A binder for this site on histone H4 lysine-20 methyltransferase has to solve two chemical problems at once. It must cover greasy side chains spread over a helix and neighbouring strands, while accommodating the charged groups around them, which are costly to strip of water without a partner.

The target sequence is: KSGRRAARKPEPKKMENKASNNRKVTDYYPIRRSNRKTKSELKNEEHKFIDELIKTGVEEGMQGKGRGIFAIDGFRKGDFVVEYHGDLLELAEAKTREAQYAQDPDTGCYMYYFQYQSKTYCVDATRESSRLGRLINHSKNGNCHTRLHPIDGTPHLILVASRDIAAEEELLYDYGDRSKASVLAHPWLKH

The starting 65-residue helical minibinder is: MITDEEAELIKTPEGREKLQEENPLAHAIAKKLGSYSDEDFEKAAEKYKDSETLQMIFNALRGLR

Here is the predicted structure of the unmutated complex.
Amino acid sequence: KSGRRAARKPEPKKMENKASNNRKVTDYYPIRRSNRKTKSELKNEEHKFIDELIKTGVEEGMQGKGRGIFAIDGFRKGDFVVEYHGDLLELAEAKTREAQYAQDPDTGCYMYYFQYQSKTYCVDATRESSRLGRLINHSKNGNCHTRLHPIDGTPHLILVASRDIAAEEELLYDYGDRSKASVLAHPWLKH
Amino acid sequence: MITDEEAELIKTPEGREKLQEENPLAHAIAKKLGSYSDEDFEKAAEKYKDSETLQMIFNALRGLR
């Protein structure tokens, strides 16, 4: 227990060292690390590869005064464009987060409610991340629409091209799709 | 991610249209992997040789290359 060099505490601070190689000891046992990965580690690596593979079709850019996402090479009608990615929440936690976000007027609305298997869920994309779907802007005459896509029983929201999309065209969808779901999730706001 | 039946759809043009309607994500993955150079394709196939799902896609695409 003299592990006190761990002082509890790594010092407080700035921590670039936390991104540093904390796995020096594990480098001494290569057979186990190099020959066998857990099922969870294999699944995580596969997921990251797939995410990188499909995100190359869109890029962040500016349109007027706001951020947006744009097609790199274009899409044909029916193509997968991007996932609307965030934290998947059930209704009770989503309401709690909405109350927290409402206290900060600088927080935008990135919560997308939907129904899956007779339950209400929400994808909360409020926190910044490397995933670009949260930046898609609104148009009544958009070029994408949302689609619920379950993977292994877990619902995902994907955006699919509703018509052919040219390279460099901004990606847009009708926010009415999520407004309708939001009204269903907030019955006190039906009026 | 993809079923055996869906992976079979990759092999023909008509199947790829059906796959796009039924599983747009799997269709996008197959399209991107199909655009790889032979070198990049085989490197990815070897790197992910333990992924049953990805190997179904790689194997279907090999018949097109």

All structures and outcomes here come from computation rather than measurement, and real binding may differ. Each mutant is built on and compared with the template, the best design so far.

## Mutant 1: P24→L

P24→L is flagged as probably far looser in predicted binding than the template. P24, early in the binder's third helix, nestles against the target's F80, R147, I158 and V160. With leucine, no reliable complex emerges, suggesting that this spot needs proline's compact ring or its backbone rigidity.

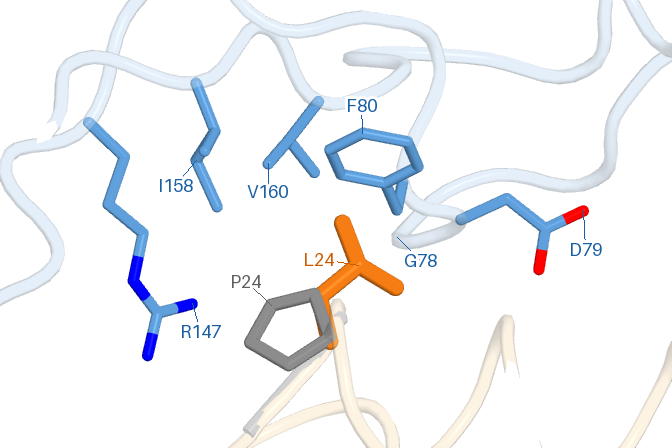
P24→L laid onto the earlier pose near target F80, R147, I158 and V160, with the old side chain gray, the new one orange and target residues blue. Only one of the repeated predictions is pictured each time, with dashes for its possible hydrogen bonds; some don't hold up in repeat predictions, and the text doesn't count them.

## Mutant 2: Q20→H

The Q20→H variant is predicted to bind more tightly than the template. Glutamine, in the binder's second helix, touches the target's G78 and hydrogen-bonds to D79. Histidine lies along the same loop, hydrogen-bonding to R76 and to both the side chain and backbone of D79, while the binder's E17 gains a salt bridge to R76. A flat ring that can donate and accept hydrogen bonds plausibly suits this mixed-charge loop. H20 enters the template.

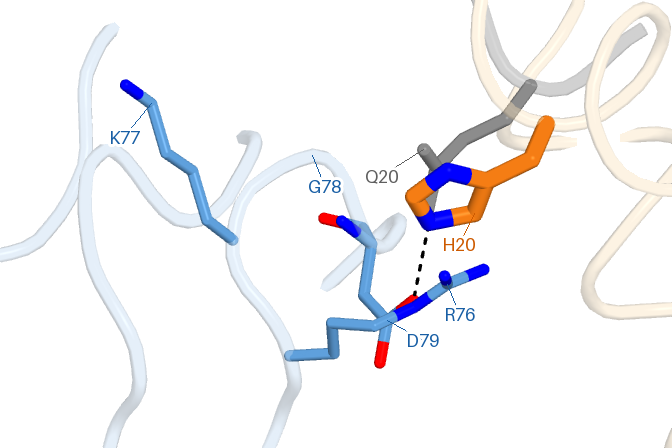
Q20→H beside target R76, K77, G78 and D79.

## Mutant 3: K47→Q

The predicted effect of K47→Q on binding is neutral. Neither residue, in the binder's fourth helix, holds a lasting contact with the target, so the charge probably matters little. K47 stays.

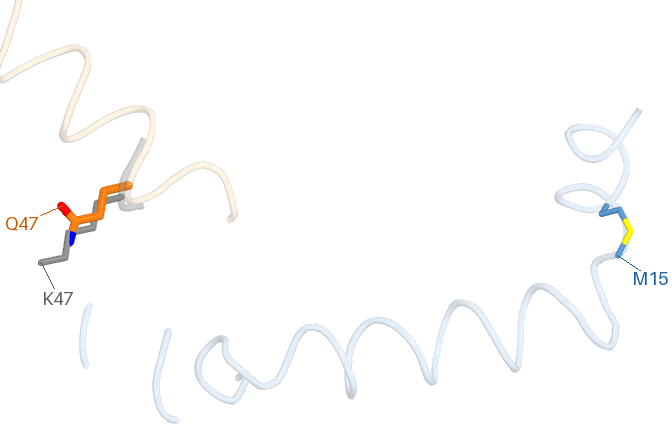
K47→Q with target M15.

## Mutant 4: N23→R and L25→H

Together, N23→R and L25→H make for a worse predicted binder. In the binder's loop, arginine only grazes the target's R147 and H149, as asparagine does. Histidine keeps leucine's neighbours, the target's I54, F80 and H149, but may be too polar for them. The binder's E17 and H20 also loosen their hold on target R76. Either replacement could be responsible.

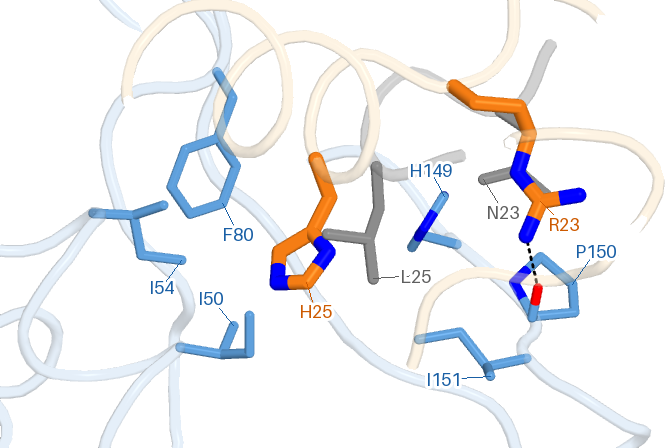
L25→H and N23→R with target I54, F80, H149 and I151.

## Mutant 5: L25→Y and D50→I

The pair L25→Y and D50→I is flagged as probably tighter in predicted binding. Tyrosine keeps leucine's contacts and reaches the target's strand residues I151 and I158. Isoleucine, in a binder loop, meets the target's F49, where aspartate has no steady partner. The pose shifts, and the binder's K32 gains a hydrogen bond to the backbone of target T56. Wider nonpolar coverage is a plausible cause, though the credit cannot be divided. Both enter the template.

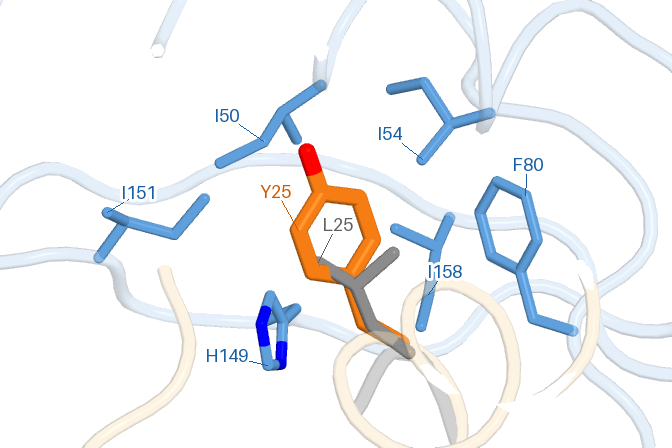
L25→Y among target I54, F80, H149, I151 and I158.

## Mutant 6: H20→W

The H20→W variant is expected to bind far less tightly than the template. Histidine's network with the target's R76, G78 and D79 disappears, as does the binder's E17 salt bridge, and tryptophan finds no stable contact. An aromatic ring alone seems insufficient; histidine's size and polar nitrogens probably matter.

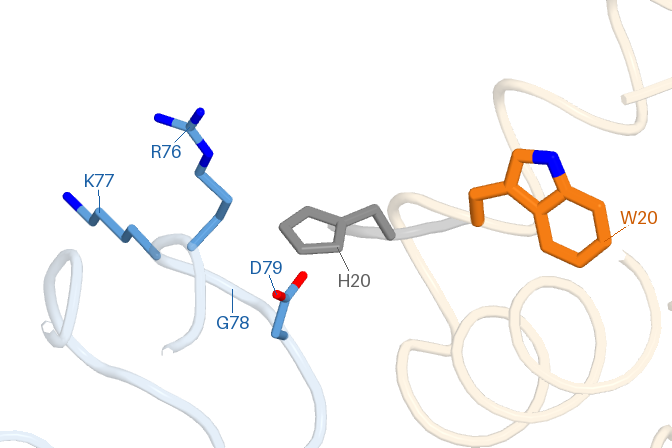
H20→W beside target R76, G78 and D79.

## Mutant 7: S51→V

The computed effect of S51→V on binding is detrimental. This binder loop serine hydrogen-bonds to the target's E46, whereas valine, lacking a hydroxyl, leans on the target's L42. In this template, the new nonpolar contact apparently fails to repay the loss.

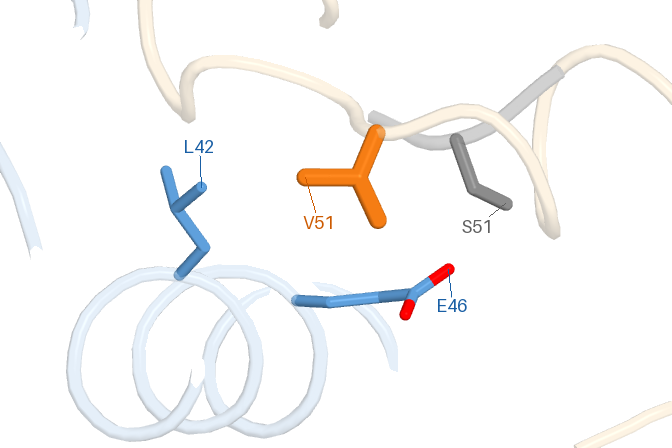
S51→V near target L42 and E46, with the old binder laid onto the new pose.

## Mutant 8: Y48→M

Against the target, Y48→M makes for a worse predicted binder. Tyrosine, in the binder's fourth helix, rests against the target's K48 and F49, and methionine keeps only F49. The pose shifts and the binder's S51 loses its backbone hydrogen bond to target E46. A rigid ring may brace this end better than a flexible chain.

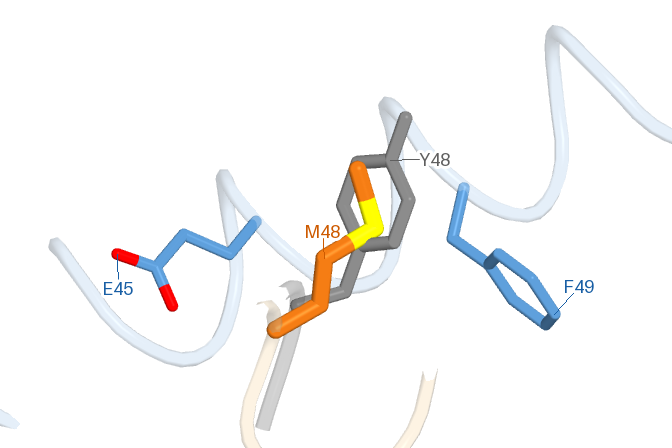
Y48→M near target E45 and F49, with the old binder laid onto the new pose.

## Mutant 9: I29→V and I50→D

I29→V with I50→D is flagged as probably indistinguishable from the template in predicted binding. The shorter valine, in the third helix, only brushes the target's I50, and the restored aspartate gives up the target's F49. As the pose shifts, however, the binder's Y25 reaches target I50 and its E21 regains a backbone hydrogen bond to target R147. Gains and losses may cancel, and the template stands.

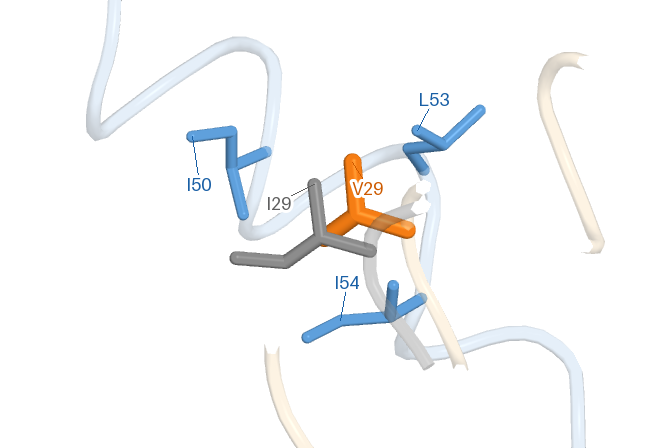
I29→V facing target I50, L53 and I54.

## Mutant 10: N23→F

The N23→F variant is predicted to bind far less tightly, with no dependable pose. Asparagine only skims the target's H149 here, so lost contacts hardly explain this. Perhaps the turn into the binder's third helix needs asparagine's backbone preferences or cannot house a large ring.

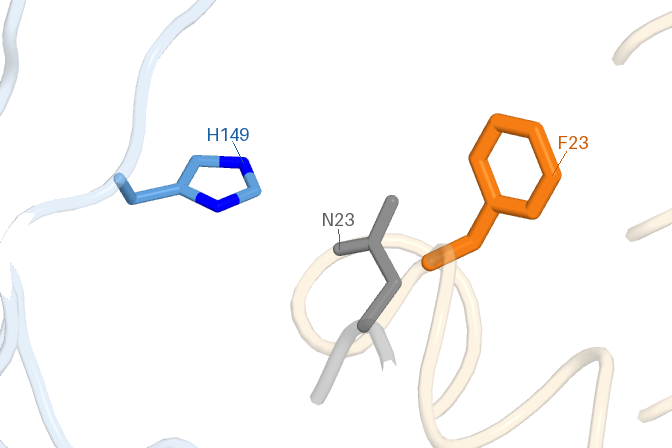
N23→F laid onto the earlier pose beside target H149.

## Mutant 11: Y25→I

The modelled effect of Y25→I on binding is unfavorable. Isoleucine keeps the target's F80, H149 and I158 but loses I54 and I151. Although the binder's N23 gains a hydrogen bond to target H149, tyrosine's reach from helix to strand seems to be worth more.

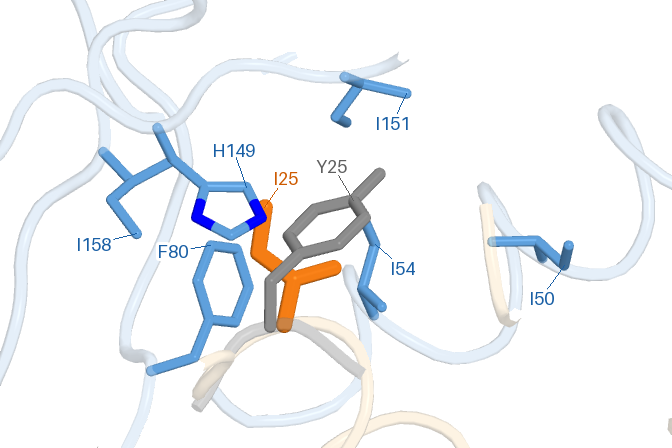
Y25→I among target I54, F80, H149, I151 and I158.

## Mutant 12: E17→M, H20→D, A28→M and S51→H

Together, E17→M, H20→D, A28→M and S51→H make for a far worse predicted binder, with no credible complex. Methionine at 17 cannot form a salt bridge with the target's R76, and aspartate at 20 would set a negative charge near the target's D79. Both are suspects, but the replacements facing target F80 and E46 cannot be excluded.

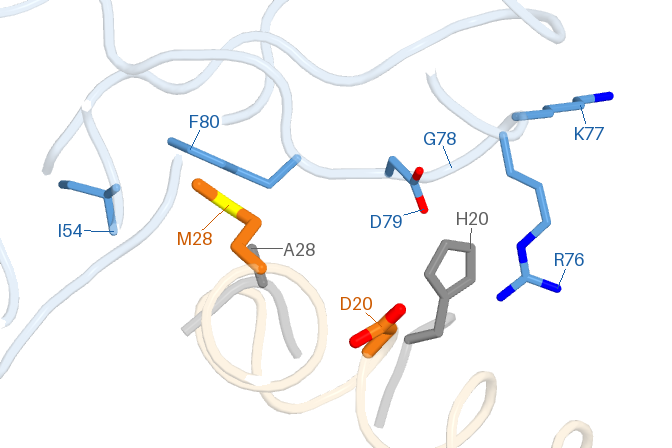
H20→D and A28→M laid onto the earlier pose near target R76, D79 and F80.

## Mutant 13: E17→L, N23→T, L33→A and Y48→F

The set E17→L, N23→T, L33→A and Y48→F is flagged as probably far looser in predicted binding. No trustworthy pose remains to inspect. The replacements remove the charge paired with target R76, alter the binder's turn, shorten a leucine touching target F49 and delete a tyrosine hydroxyl, so several losses may add up.

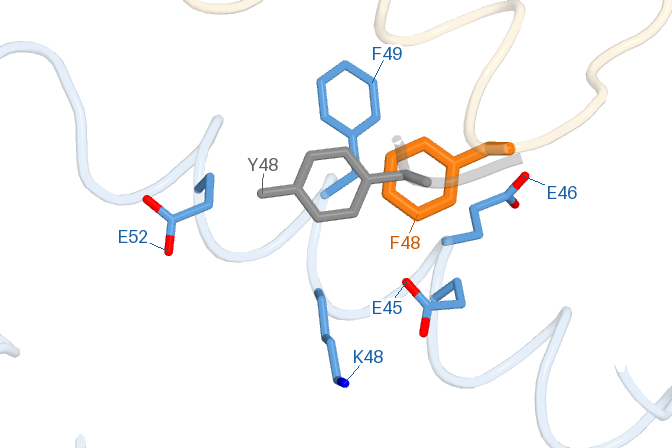
Y48→F laid onto the earlier pose near target K48 and F49.

## Mutant 14: A28→M and S51→V

The variant with A28→M and S51→V is expected to bind less tightly than the template. Alanine, in the third helix, touches the target's F80, and methionine extends to F75 and D79 as well. Valine again gives up serine's hydrogen bonds to target E46, and the binder's K32 loses its contacts with target I54 and the T56 backbone. Methionine's extra reach appears not to compensate.

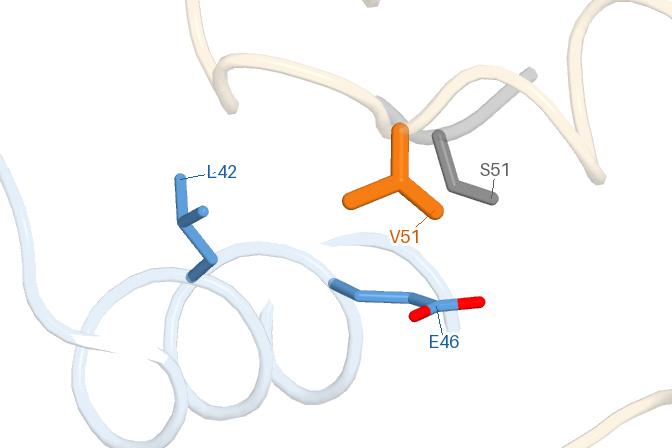
S51→V near target L42 and E46, with the old binder laid onto the new pose.

## Mutant 15: E17→Q, P24→L, Y36→Q and E46→Q

The predicted effect of E17→Q, P24→L, Y36→Q and E46→Q on binding is strongly detrimental, and no convincing complex forms. P24→L, already damaging alone, may suffice to explain it. The binder also loses the charge facing target R76 and a ring lying against target F49 and L53. Its own E46 has no steady contact to lose.

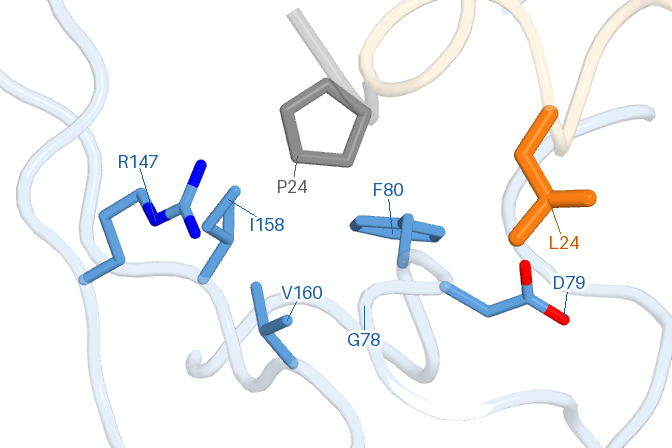
P24→L laid onto the earlier pose near target F80, R147, I158 and V160.

## Mutant 16: H20→V and L54→N

Against the target, H20→V with L54→N makes for a far worse predicted binder, lacking a reliable pose. Valine cannot reproduce histidine's side-chain hydrogen bonds to the target's loop. Asparagine puts a polar group where leucine, in the binder's fifth helix, covers the target's E46 and F49. Either mismatch could dominate.

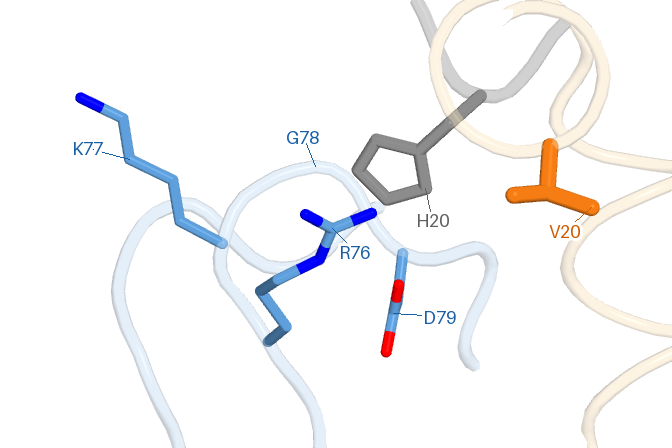
H20→V laid onto the earlier pose beside target R76, G78 and D79.

## Mutant 17: A28→M, I29→V, I50→D and S51→V

The set A28→M, I29→V, I50→D and S51→V is flagged as probably tighter in predicted binding. In a shifted pose, M28 bridges the target's I54 and F80, V29 meets its I50 and L53, D50 touches its L42, and V51 rests against its E46. The binder's E21 and N23 regain hydrogen bonds to target R147 and H149.

These replacements combine the neutral pair of mutant 9 with the unfavorable pair of mutant 14, so their effects are not additive. Trimming position 29 may let the helix settle with methionine turned toward target I54. All four enter the template.

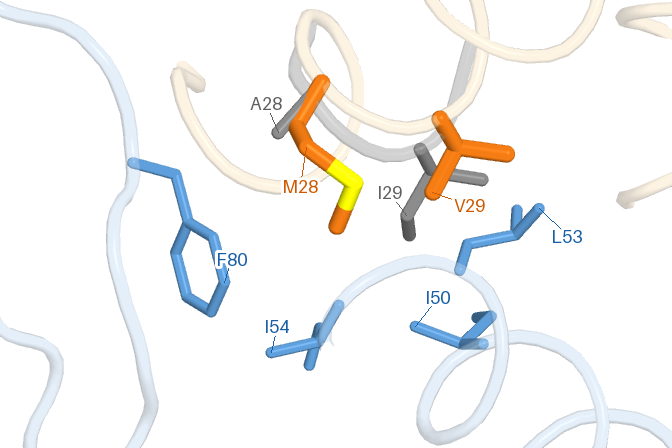
A28→M and I29→V facing target I50, L53, I54 and F80.

## Mutant 18: E21→D

The E21→D variant is predicted to bind about as well as the template. This second-helix residue hydrogen-bonds to the target's R147 through backbone, and the bond survives, which probably explains why the shorter side chain makes no difference. E21 stays.

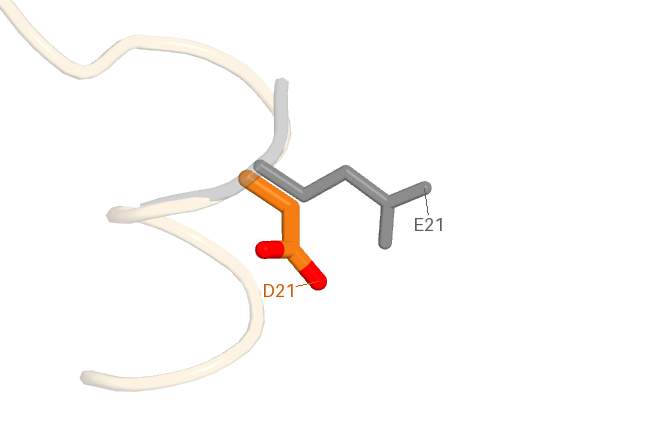
E21→D, with no target residue close enough to be drawn.

## What the predictions favor

The best design is mutant 17, predicted to bind far better than the start, with a confidently modelled interface. It carries Q20→H, L25→Y, A28→M, I29→V and S51→V, with position 50 back at aspartate.

Its sequence is: MITDEEAELIKTPEGREKLHEENPYAHMVAKKLGSYSDEDFEKAAEKYKDVETLQMIFNALRGLR

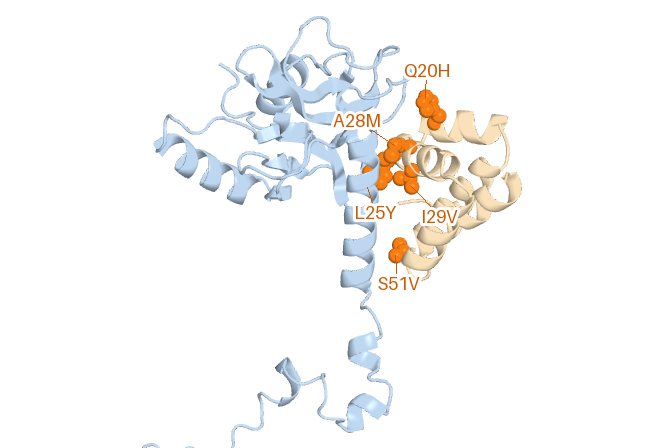
The final complex, with the target pale blue, the binder pale orange and side chains that differ from the start as orange spheres.

At the target's R76 to D79 loop, the predictions favor a compact hydrogen-bonding ring at binder position 20, with E17 nearby to pair with R76. Beside the target's F80, R147 and H149, they favor keeping the binder's small N23 and rigid P24, and a broad aromatic side chain at 25 that reaches target I151.

Along the target's helix, the favored surface is largely nonpolar: the binder's M28 and V29 cover target I50, L53 and I54, while its L33, Y48 and L54 gather around target F49. The binder's K32 and T53 add hydrogen bonds to target T56 and E46.

The predictions argue against bulky replacements at binder positions 20, 23 and 24, and against giving up the tyrosines at 25 and 48 for aliphatic chains. Removing the hydroxyl at 51 is favored only together with the replacements at 28, 29 and 50, so these positions are best judged as a set.